Side-chain swaps in a minibinder against a Nocardia protein

The target is a carboxypeptidase regulatory-like domain-containing protein from Nocardia.

Target sequence: MRRLIGMSVLGVGLLAIAQGAGVAGADPAPAGQGTLRVQAQMTGAEPYAVAGAQIGITTCAAGPMLTTLTTGPDGTAATNLPPGCYQAQFTSASGCEPKSSTSVKVDVVPAATQTADFKVSCA

Starting binder sequence: MPDLAKMSLEELRRYLWEAKREYEETGSKEALKELIEANFAYAHRLGEEGSLEAINFYRLAYRLRRRLQ

Structure prediction before any mutation:
Amino acid sequence: MRRLIGMSVLGVGLLAIAQGAGVAGADPAPAGQGTLRVQAQMTGAEPYAVAGAQIGITTCAAGPMLTTLTTGPDGTAATNLPPGCYQAQFTSASGCEPKSSTSVKVDVVPAATQTADFKVSCA
Amino acid sequence: MPDLAKMSLEELRRYLWEAKREYEETGSKEALKELIEANFAYAHRLGEEGSLEAINFYRLAYRLRRRLQ
């Protein structure tokens, strides 16, 4: 009876759901990867966070766009990447103009966070 | 003051930068009030479209308003 054999294995799977699925929390970077973080701030004495800024990520070889990050309410976003050399490229923030370099080189290392900072002036 | 509610989002963005330039050039209370109203209008329009960027312009408008007091 080929249909009944899978039921015993599924019982063990339910054990994993009851215990493994109950383990919730922040997802750390996968083994061997690091974190590329971007931050967008307004220039001035009190630099306000810039939400909704669009930052594209490429390798340092200027290849295709790997991903685009959009900053949240705190002006930051992050992604996990294999170790290597990347460029973070500020592309847009509505009603704002860049006041720093629009391309920032970031070396991602395992189990660490590296941040590219962007300064803008908003209307 | 033009009717900001009738402007397209792109027209409002251009007006915002013009209002900022005028305030930076004059420092006048009237230009500041106009810039504050422009920032609130832009934020409101972005918020109607669900844009997170609305937050930036609400924050700016409130900061600018404190200069009137």

All structures and changes in binding described here are computed predictions, not experimental observations.

The first mutant changes the binder's tryptophan 17 to phenylalanine, and the prediction is reduced binding. From helix 1, tryptophan lies across the target's Cys96, Glu97, Cys122 and Ala123. Phenylalanine reaches only Gly95 and Ala123, suggesting that a single ring covers too little of this surface. The starting design remains the incumbent, the best so far.

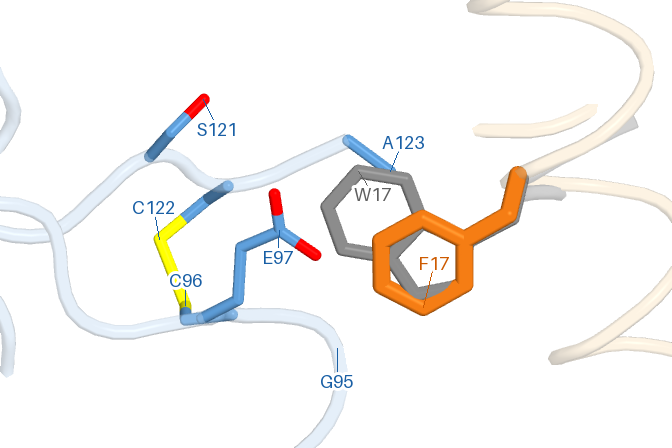
Tryptophan 17 (gray, old) to phenylalanine (orange, new), with target residues in blue, including Cys96, Glu97 and Cys122. Each close-up shows one of several predicted models, with close polar atoms joined by dashes; the discussion ignores those that don't recur across predictions.

With phenylalanine 57 swapped to isoleucine, predicted binding appears greatly diminished. The ring on helix 3 rests against the target's Ser94, Gly95 and Cys122. A branched side chain may be a poor substitute for that flat face, but the mutant cannot be placed reliably on the target, so its contacts are unknown.

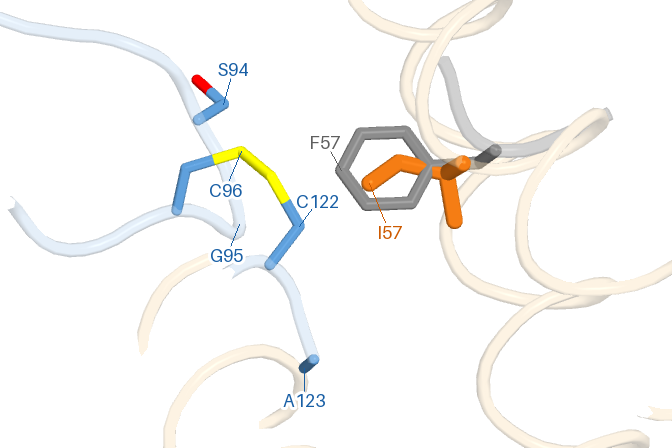
Phenylalanine 57 to isoleucine, near the target's Ser94, Gly95 and Cys122.

For the glutamate 53 to asparagine mutant, computed affinity rises. This helix 3 position still touches the target's Gly52 and Ser94, though its hydrogen bond to the Ser94 backbone goes. Nearby, binder Ile55 gains target Ala51 and binder Leu52 loses target Gly72. A shorter, neutral side chain may sit more comfortably here, and the mutant becomes the incumbent.

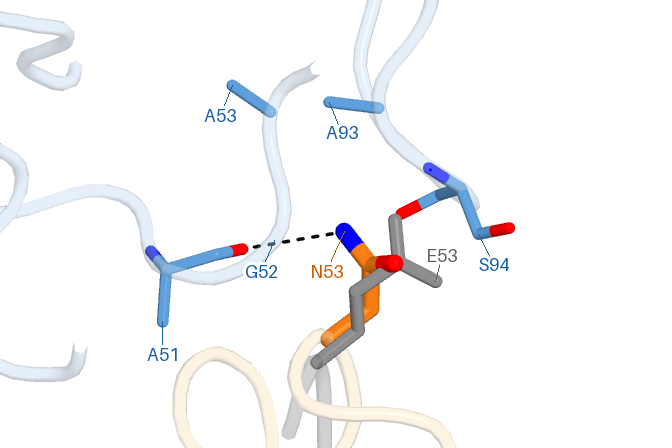
Glutamate 53 to asparagine, beside the target's Gly52 and Ser94.

Swapping asparagine 39 to histidine seems, in the model, to help binding. Asparagine on helix 2 only grazes the target's Ala123, whereas histidine, probably through its longer reach, hydrogen-bonds to that residue's backbone. Binder Asn53 also trades its packing for a bond to the backbone of target Ser94, while binder Phe57 and Arg59 gain contact with target Cys96 and Tyr48, respectively. His39 is carried forward.

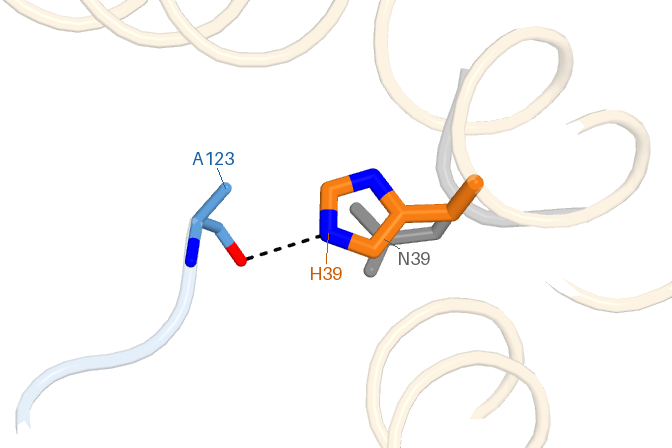
Asparagine 39 to histidine, with the target's Ala123.

Once leucine 16 is changed to phenylalanine, the binder is expected to hold the target far more loosely. Leucine on helix 1 touches the target's Ala123. The mutant has no dependable bound arrangement, so crowding by the larger ring is only a plausible guess. The incumbent stands.

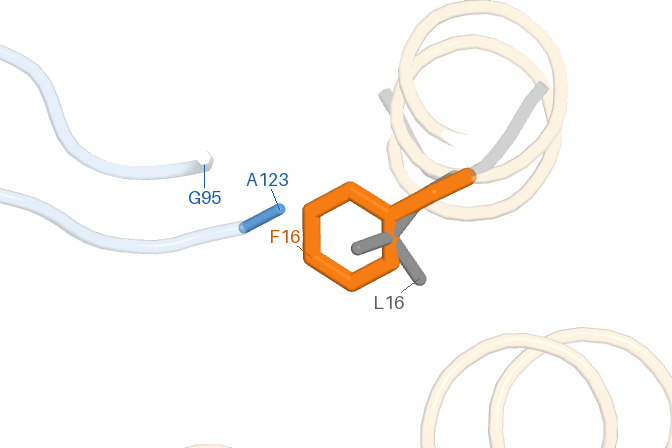
Leucine 16 to phenylalanine, overlaid on the earlier design's pose, with the target's Gly95 and Ala123.

The next mutant takes asparagine 56 to isoleucine, and the prediction is sharply reduced binding. Asparagine on helix 3 nestles against the target's Met42, Val50 and Ala51 and hydrogen-bonds to the Ala51 backbone. Isoleucine touches target Met42, Tyr48 and Val50, but its side chain cannot form that bond. Binder Arg59 also loses its bond to target Pro73, and binder Ile55 and Phe57 lose some packing. The amide, which stays, may help align the whole helix.

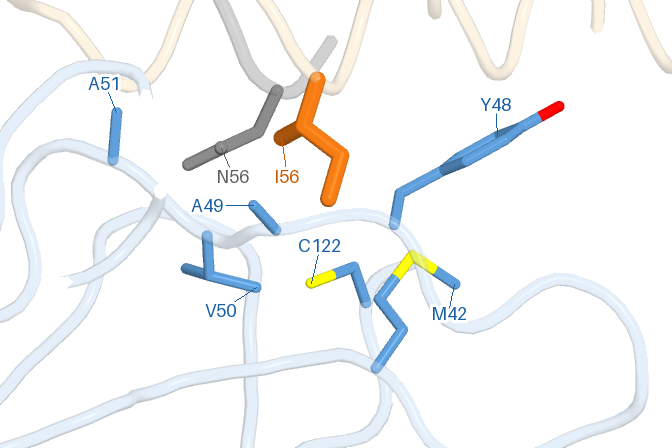
Asparagine 56 to isoleucine, among the target's Met42, Tyr48, Val50 and Ala51.

With asparagine 53 swapped to histidine, modelled binding appears diminished. The backbone hydrogen bond moves from the target's Ser94 to its Gly52, and the ring presses against both residues and Ala93. Binder Phe57 meanwhile loses target Cys96. The ring may be accommodated at some cost to the surrounding fit, and asparagine is retained.

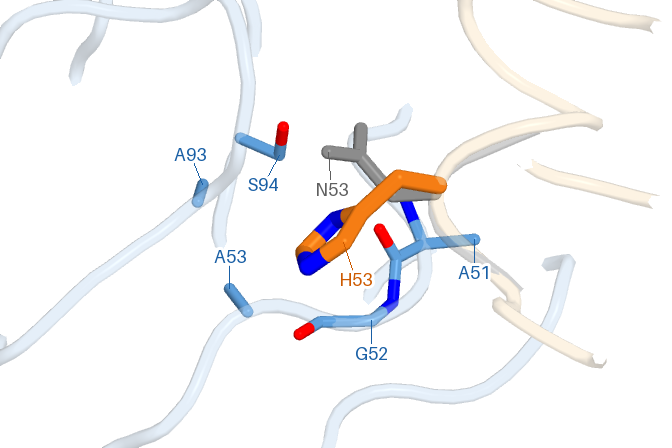
Asparagine 53 to histidine, with the target's Gly52, Ala93 and Ser94.

For the asparagine 53 to tryptophan mutant, predicted affinity falls far below the incumbent's. Tryptophan also bonds to the backbone of target Gly52 instead of Ser94, and spreads over the target's Val50, Gly52, Ala53, Ala93, Ser94 and Cys96. Yet binder Tyr42 loses its hydrogen bond to target Gly95, and binder Arg63 its salt bridge to target Glu46. Local bulk apparently disturbs polar contacts farther away.

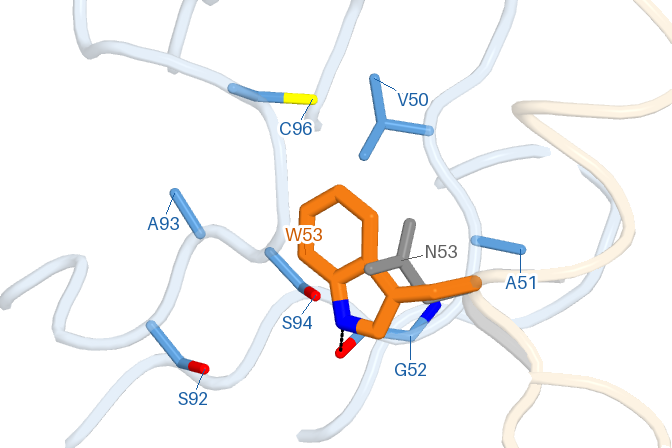
Asparagine 53 to tryptophan, among the target's Val50, Gly52, Ser94 and Cys96.

Changing phenylalanine 57 to tryptophan seems to hurt predicted binding severely. In the incumbent, phenylalanine fits against the target's Ser94, Gly95, Cys96 and Cys122, while the mutant yields no trustworthy placement. Taken with the isoleucine result, this suggests that the site is selective for size and shape, so being hydrophobic or aromatic is not enough. Phe57 stays.

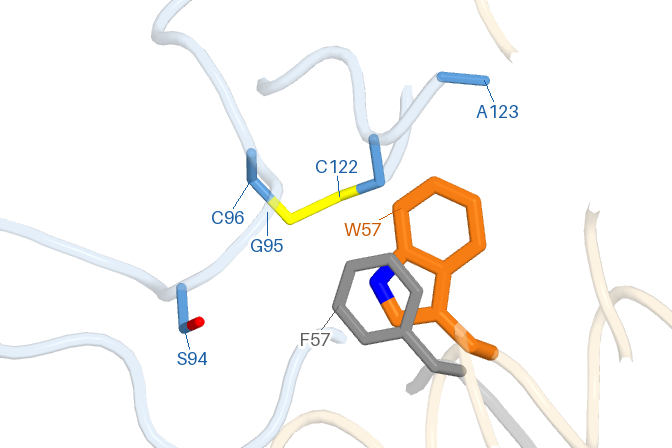
Phenylalanine 57 to tryptophan, near the target's Gly95, Cys96 and Cys122.

Once leucine 16 is changed to alanine, the binder is expected to hold the target more tightly. Alanine scarcely reaches the target's Ala123, against which leucine rested, but other residues gain. Binder Trp17 meets target Ser121, binder His39 settles against target Ala123, and binder Asn53 bonds to the backbone of target Gly52. In exchange, binder Tyr42 and Phe57 lose their respective bond and contact with target Ser94, and binder Asn56 leaves target Met42. Less bulk may let the neighbors seat better, which also fits the phenylalanine result. Ala16 joins Asn53 and His39 in the incumbent.

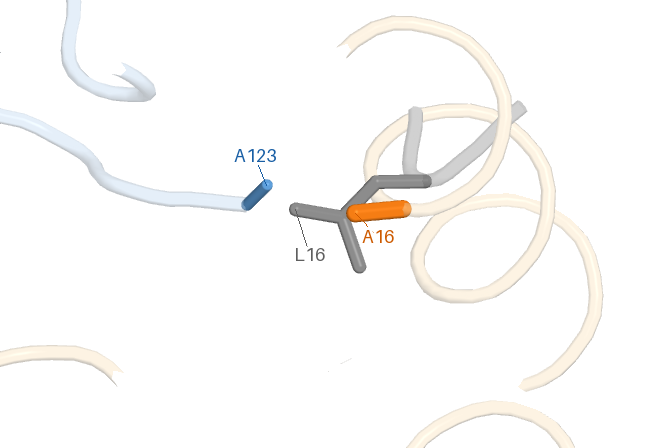
Leucine 16 to alanine, beside the target's Ala123.

The next swap is tryptophan 17 to arginine, and the prediction is greatly reduced binding. Tryptophan now spans the target's Gly95 to Glu97 and Ser121 to Ala123. Arginine keeps only Ala123 and makes no salt bridge with Glu97. Despite some new packing along helix 3, binder Lys20 and Asn53 lose their bonds to target Cys122 and Gly52, respectively. A flexible, charged chain seems ill suited to replace the broad ring.

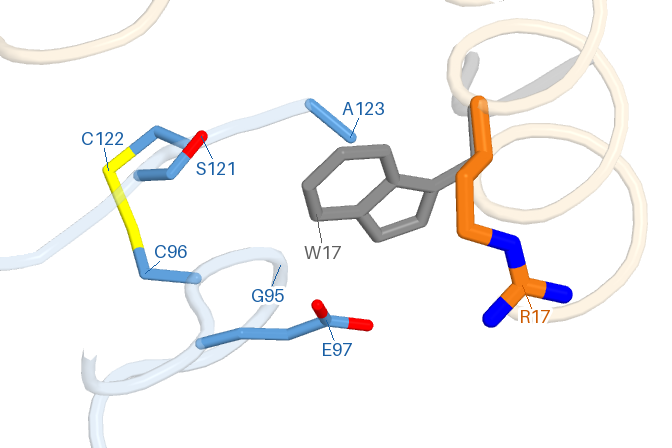
Tryptophan 17 to arginine, with the target's Glu97, Cys122 and Ala123.

With lysine 20 swapped to proline, computed binding appears much diminished. Lysine hydrogen-bonds to the backbone of the target's Cys122 and leans on Ala123, whereas proline merely brushes Ala123. Lacking an amide hydrogen, proline may also distort helix 1, where binder Trp17 loses target Ser121. The two effects cannot be separated here, and Lys20 stays.

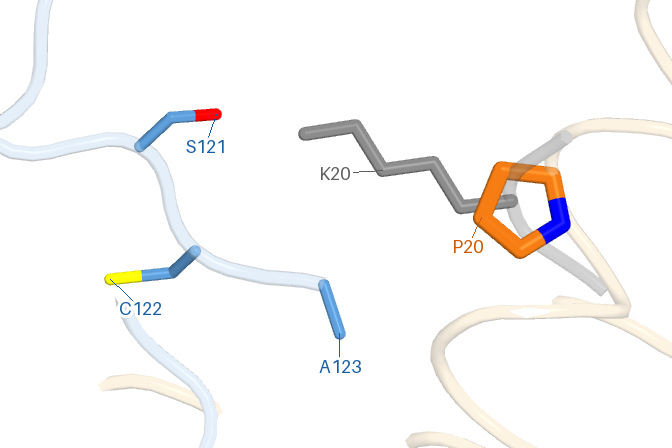
Lysine 20 to proline, near the target's Ser121, Cys122 and Ala123.

For the arginine 63 to alanine mutant, predicted affinity stays about level. Both residues touch the target's Tyr48 from helix 3. Arginine's salt bridge to target Glu46, present at the start, is already absent from the incumbent, which may explain why shortening it matters little. The swap is not kept.

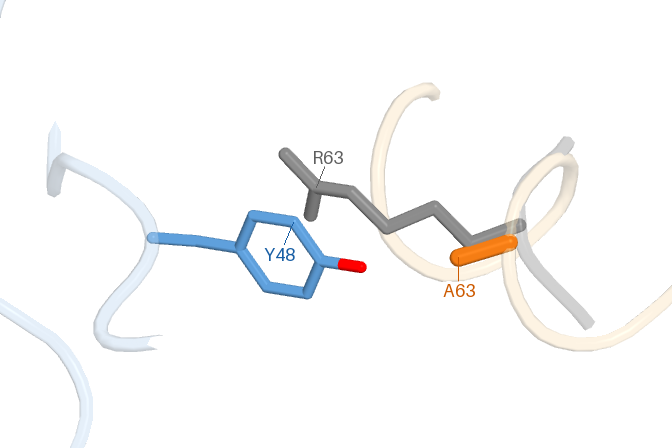
Arginine 63 to alanine, beside the target's Tyr48.

Swapping isoleucine 55 to valine seems hardly to matter for modelled binding. The shorter side chain on helix 3 keeps the target's Ala51 but gives up Pro73, implying that the latter contact contributes little. The incumbent is unchanged.

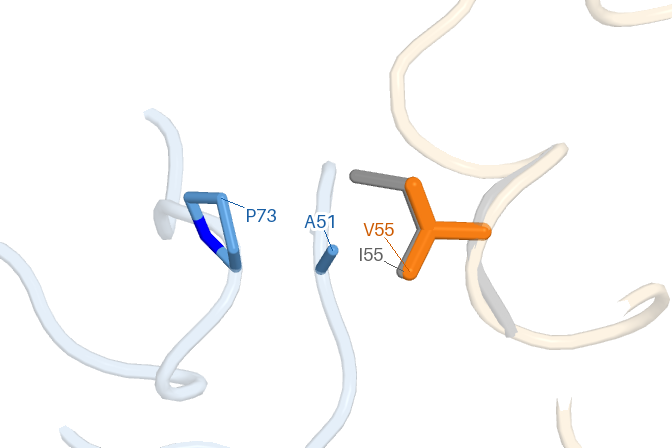
Isoleucine 55 to valine, with the target's Ala51 and Pro73.

Once tryptophan 17 is changed to methionine, the binder is predicted to bind more loosely. Of tryptophan's wide footprint, only a glancing touch on the target's Ala123 survives. Methionine is nonpolar and adaptable, but probably too slender to cover the patch.

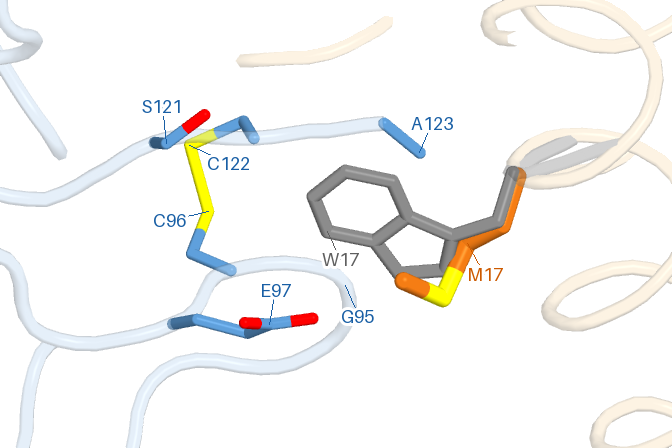
Tryptophan 17 to methionine, near the target's Cys96, Cys122 and Ala123.

Another mutant takes tryptophan 17 to leucine, and the prediction is reduced binding. Leucine rests on the target's Ala123 alone, leaving Gly95 to Glu97, Ser121 and Cys122 beyond its reach. This again points to the area of the indole ring as the useful property, and Trp17 stays.

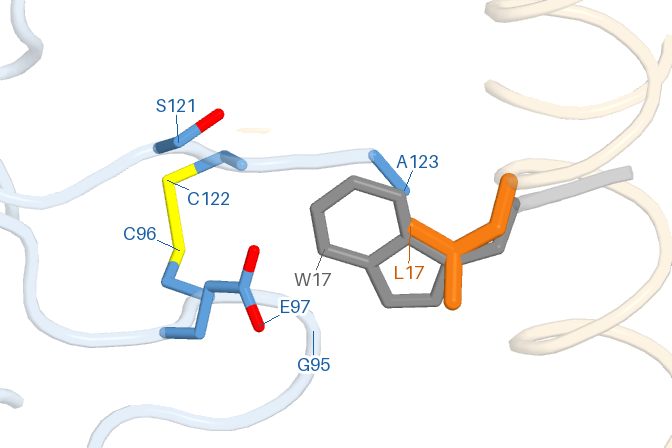
Tryptophan 17 to leucine, with the target's Gly95 to Glu97 and Ser121 to Ala123.

With arginine 63 swapped to phenylalanine, predicted binding appears essentially unaffected. The ring keeps contact with the target's Tyr48 and adds Glu46, but pairing aromatic residues here brings no evident benefit, and the incumbent stands.

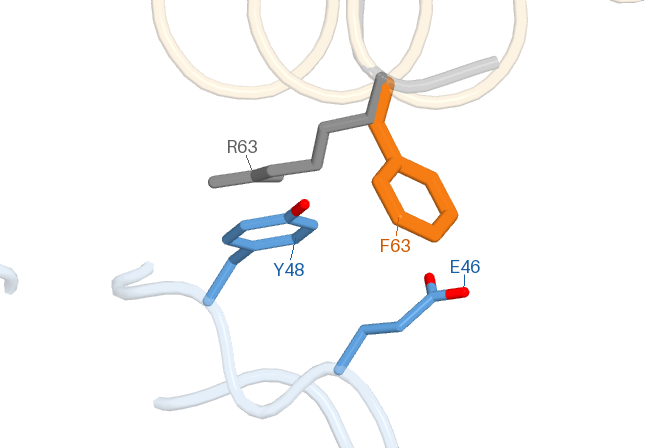
Arginine 63 to phenylalanine, beside the target's Glu46 and Tyr48.

For the asparagine 53 to phenylalanine mutant, computed affinity falls. Asparagine now hydrogen-bonds to the backbones of the target's Gly52 and Ser94. Phenylalanine touches both, along with target Ala53, Ser92 and Ala93, but bonds to neither, and binder Ile55 loses target Pro73. As with the other larger residues tried here, the likely lesson is that a compact amide suits this stretch of backbone better.

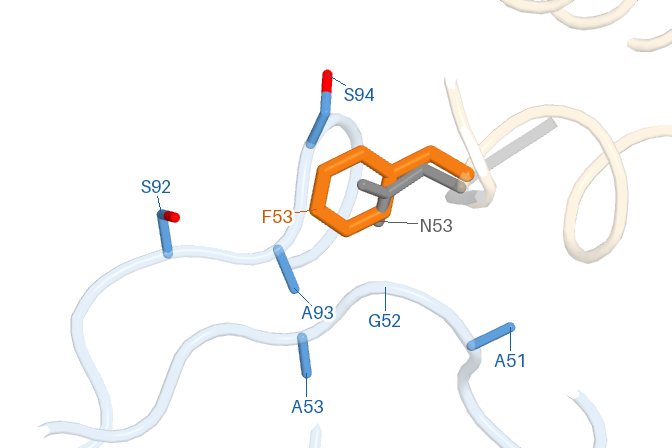
Asparagine 53 to phenylalanine, among the target's Gly52, Ala53 and Ser92 to Ser94.

Changing arginine 63 to isoleucine seems to make little difference to predicted binding. Isoleucine touches the target's Tyr48 as arginine does, reinforcing the impression of a tolerant position. Arginine is retained.

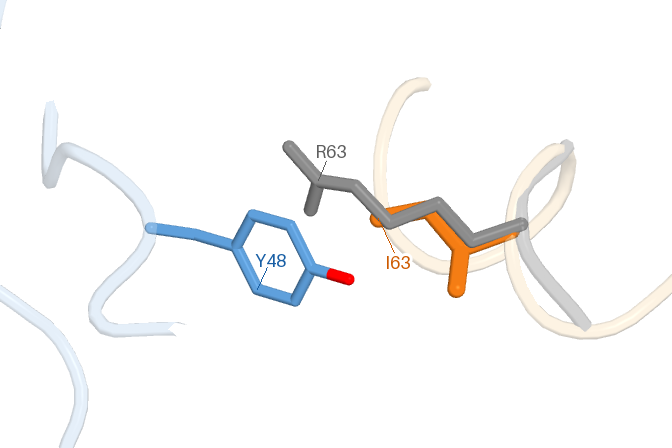
Arginine 63 to isoleucine, with the target's Tyr48.

The best design overall combines glutamate 53 to asparagine, asparagine 39 to histidine and leucine 16 to alanine. It is predicted to bind far better than the starting design, and its interface is modelled with confidence.

Final binder sequence: MPDLAKMSLEELRRYAWEAKREYEETGSKEALKELIEAHFAYAHRLGEEGSLNAINFYRLAYRLRRRLQ

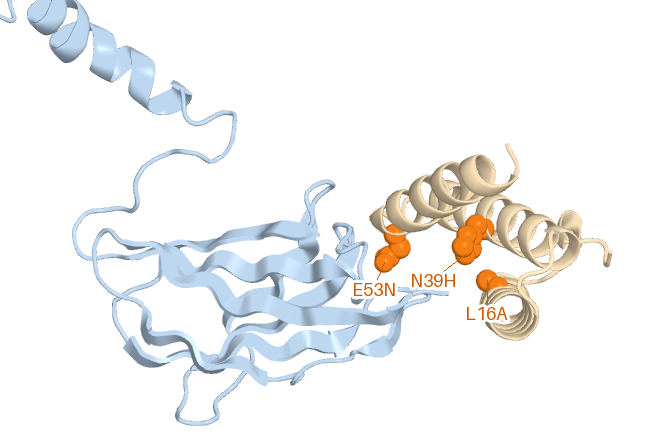
The final complex, with the target pale blue, the binder pale orange and the side chains that differ from the start as orange spheres.

The predictions favor a binder that covers the target's surface around Gly95 and Cys122 with tryptophan at position 17 and phenylalanine at 57. Around these rings, they favor polar residues that bond to the target's backbone: binder Lys20 to Cys122, His39 to Ala123, Asn53 to Gly52 and Ser94, and Asn56 to Ala51. Binder Tyr42 and Arg59 make similar bonds, though no swap tests them.

Binder position 16 does best when small, while 63 tolerates varied side chains and 55 accepts valine. The predictions argue against shrinking Trp17, reshaping Phe57, putting proline at 20, replacing the amide at 56 with a hydrophobic group, or placing rings at 16 or 53, even where a ring touches more of the target.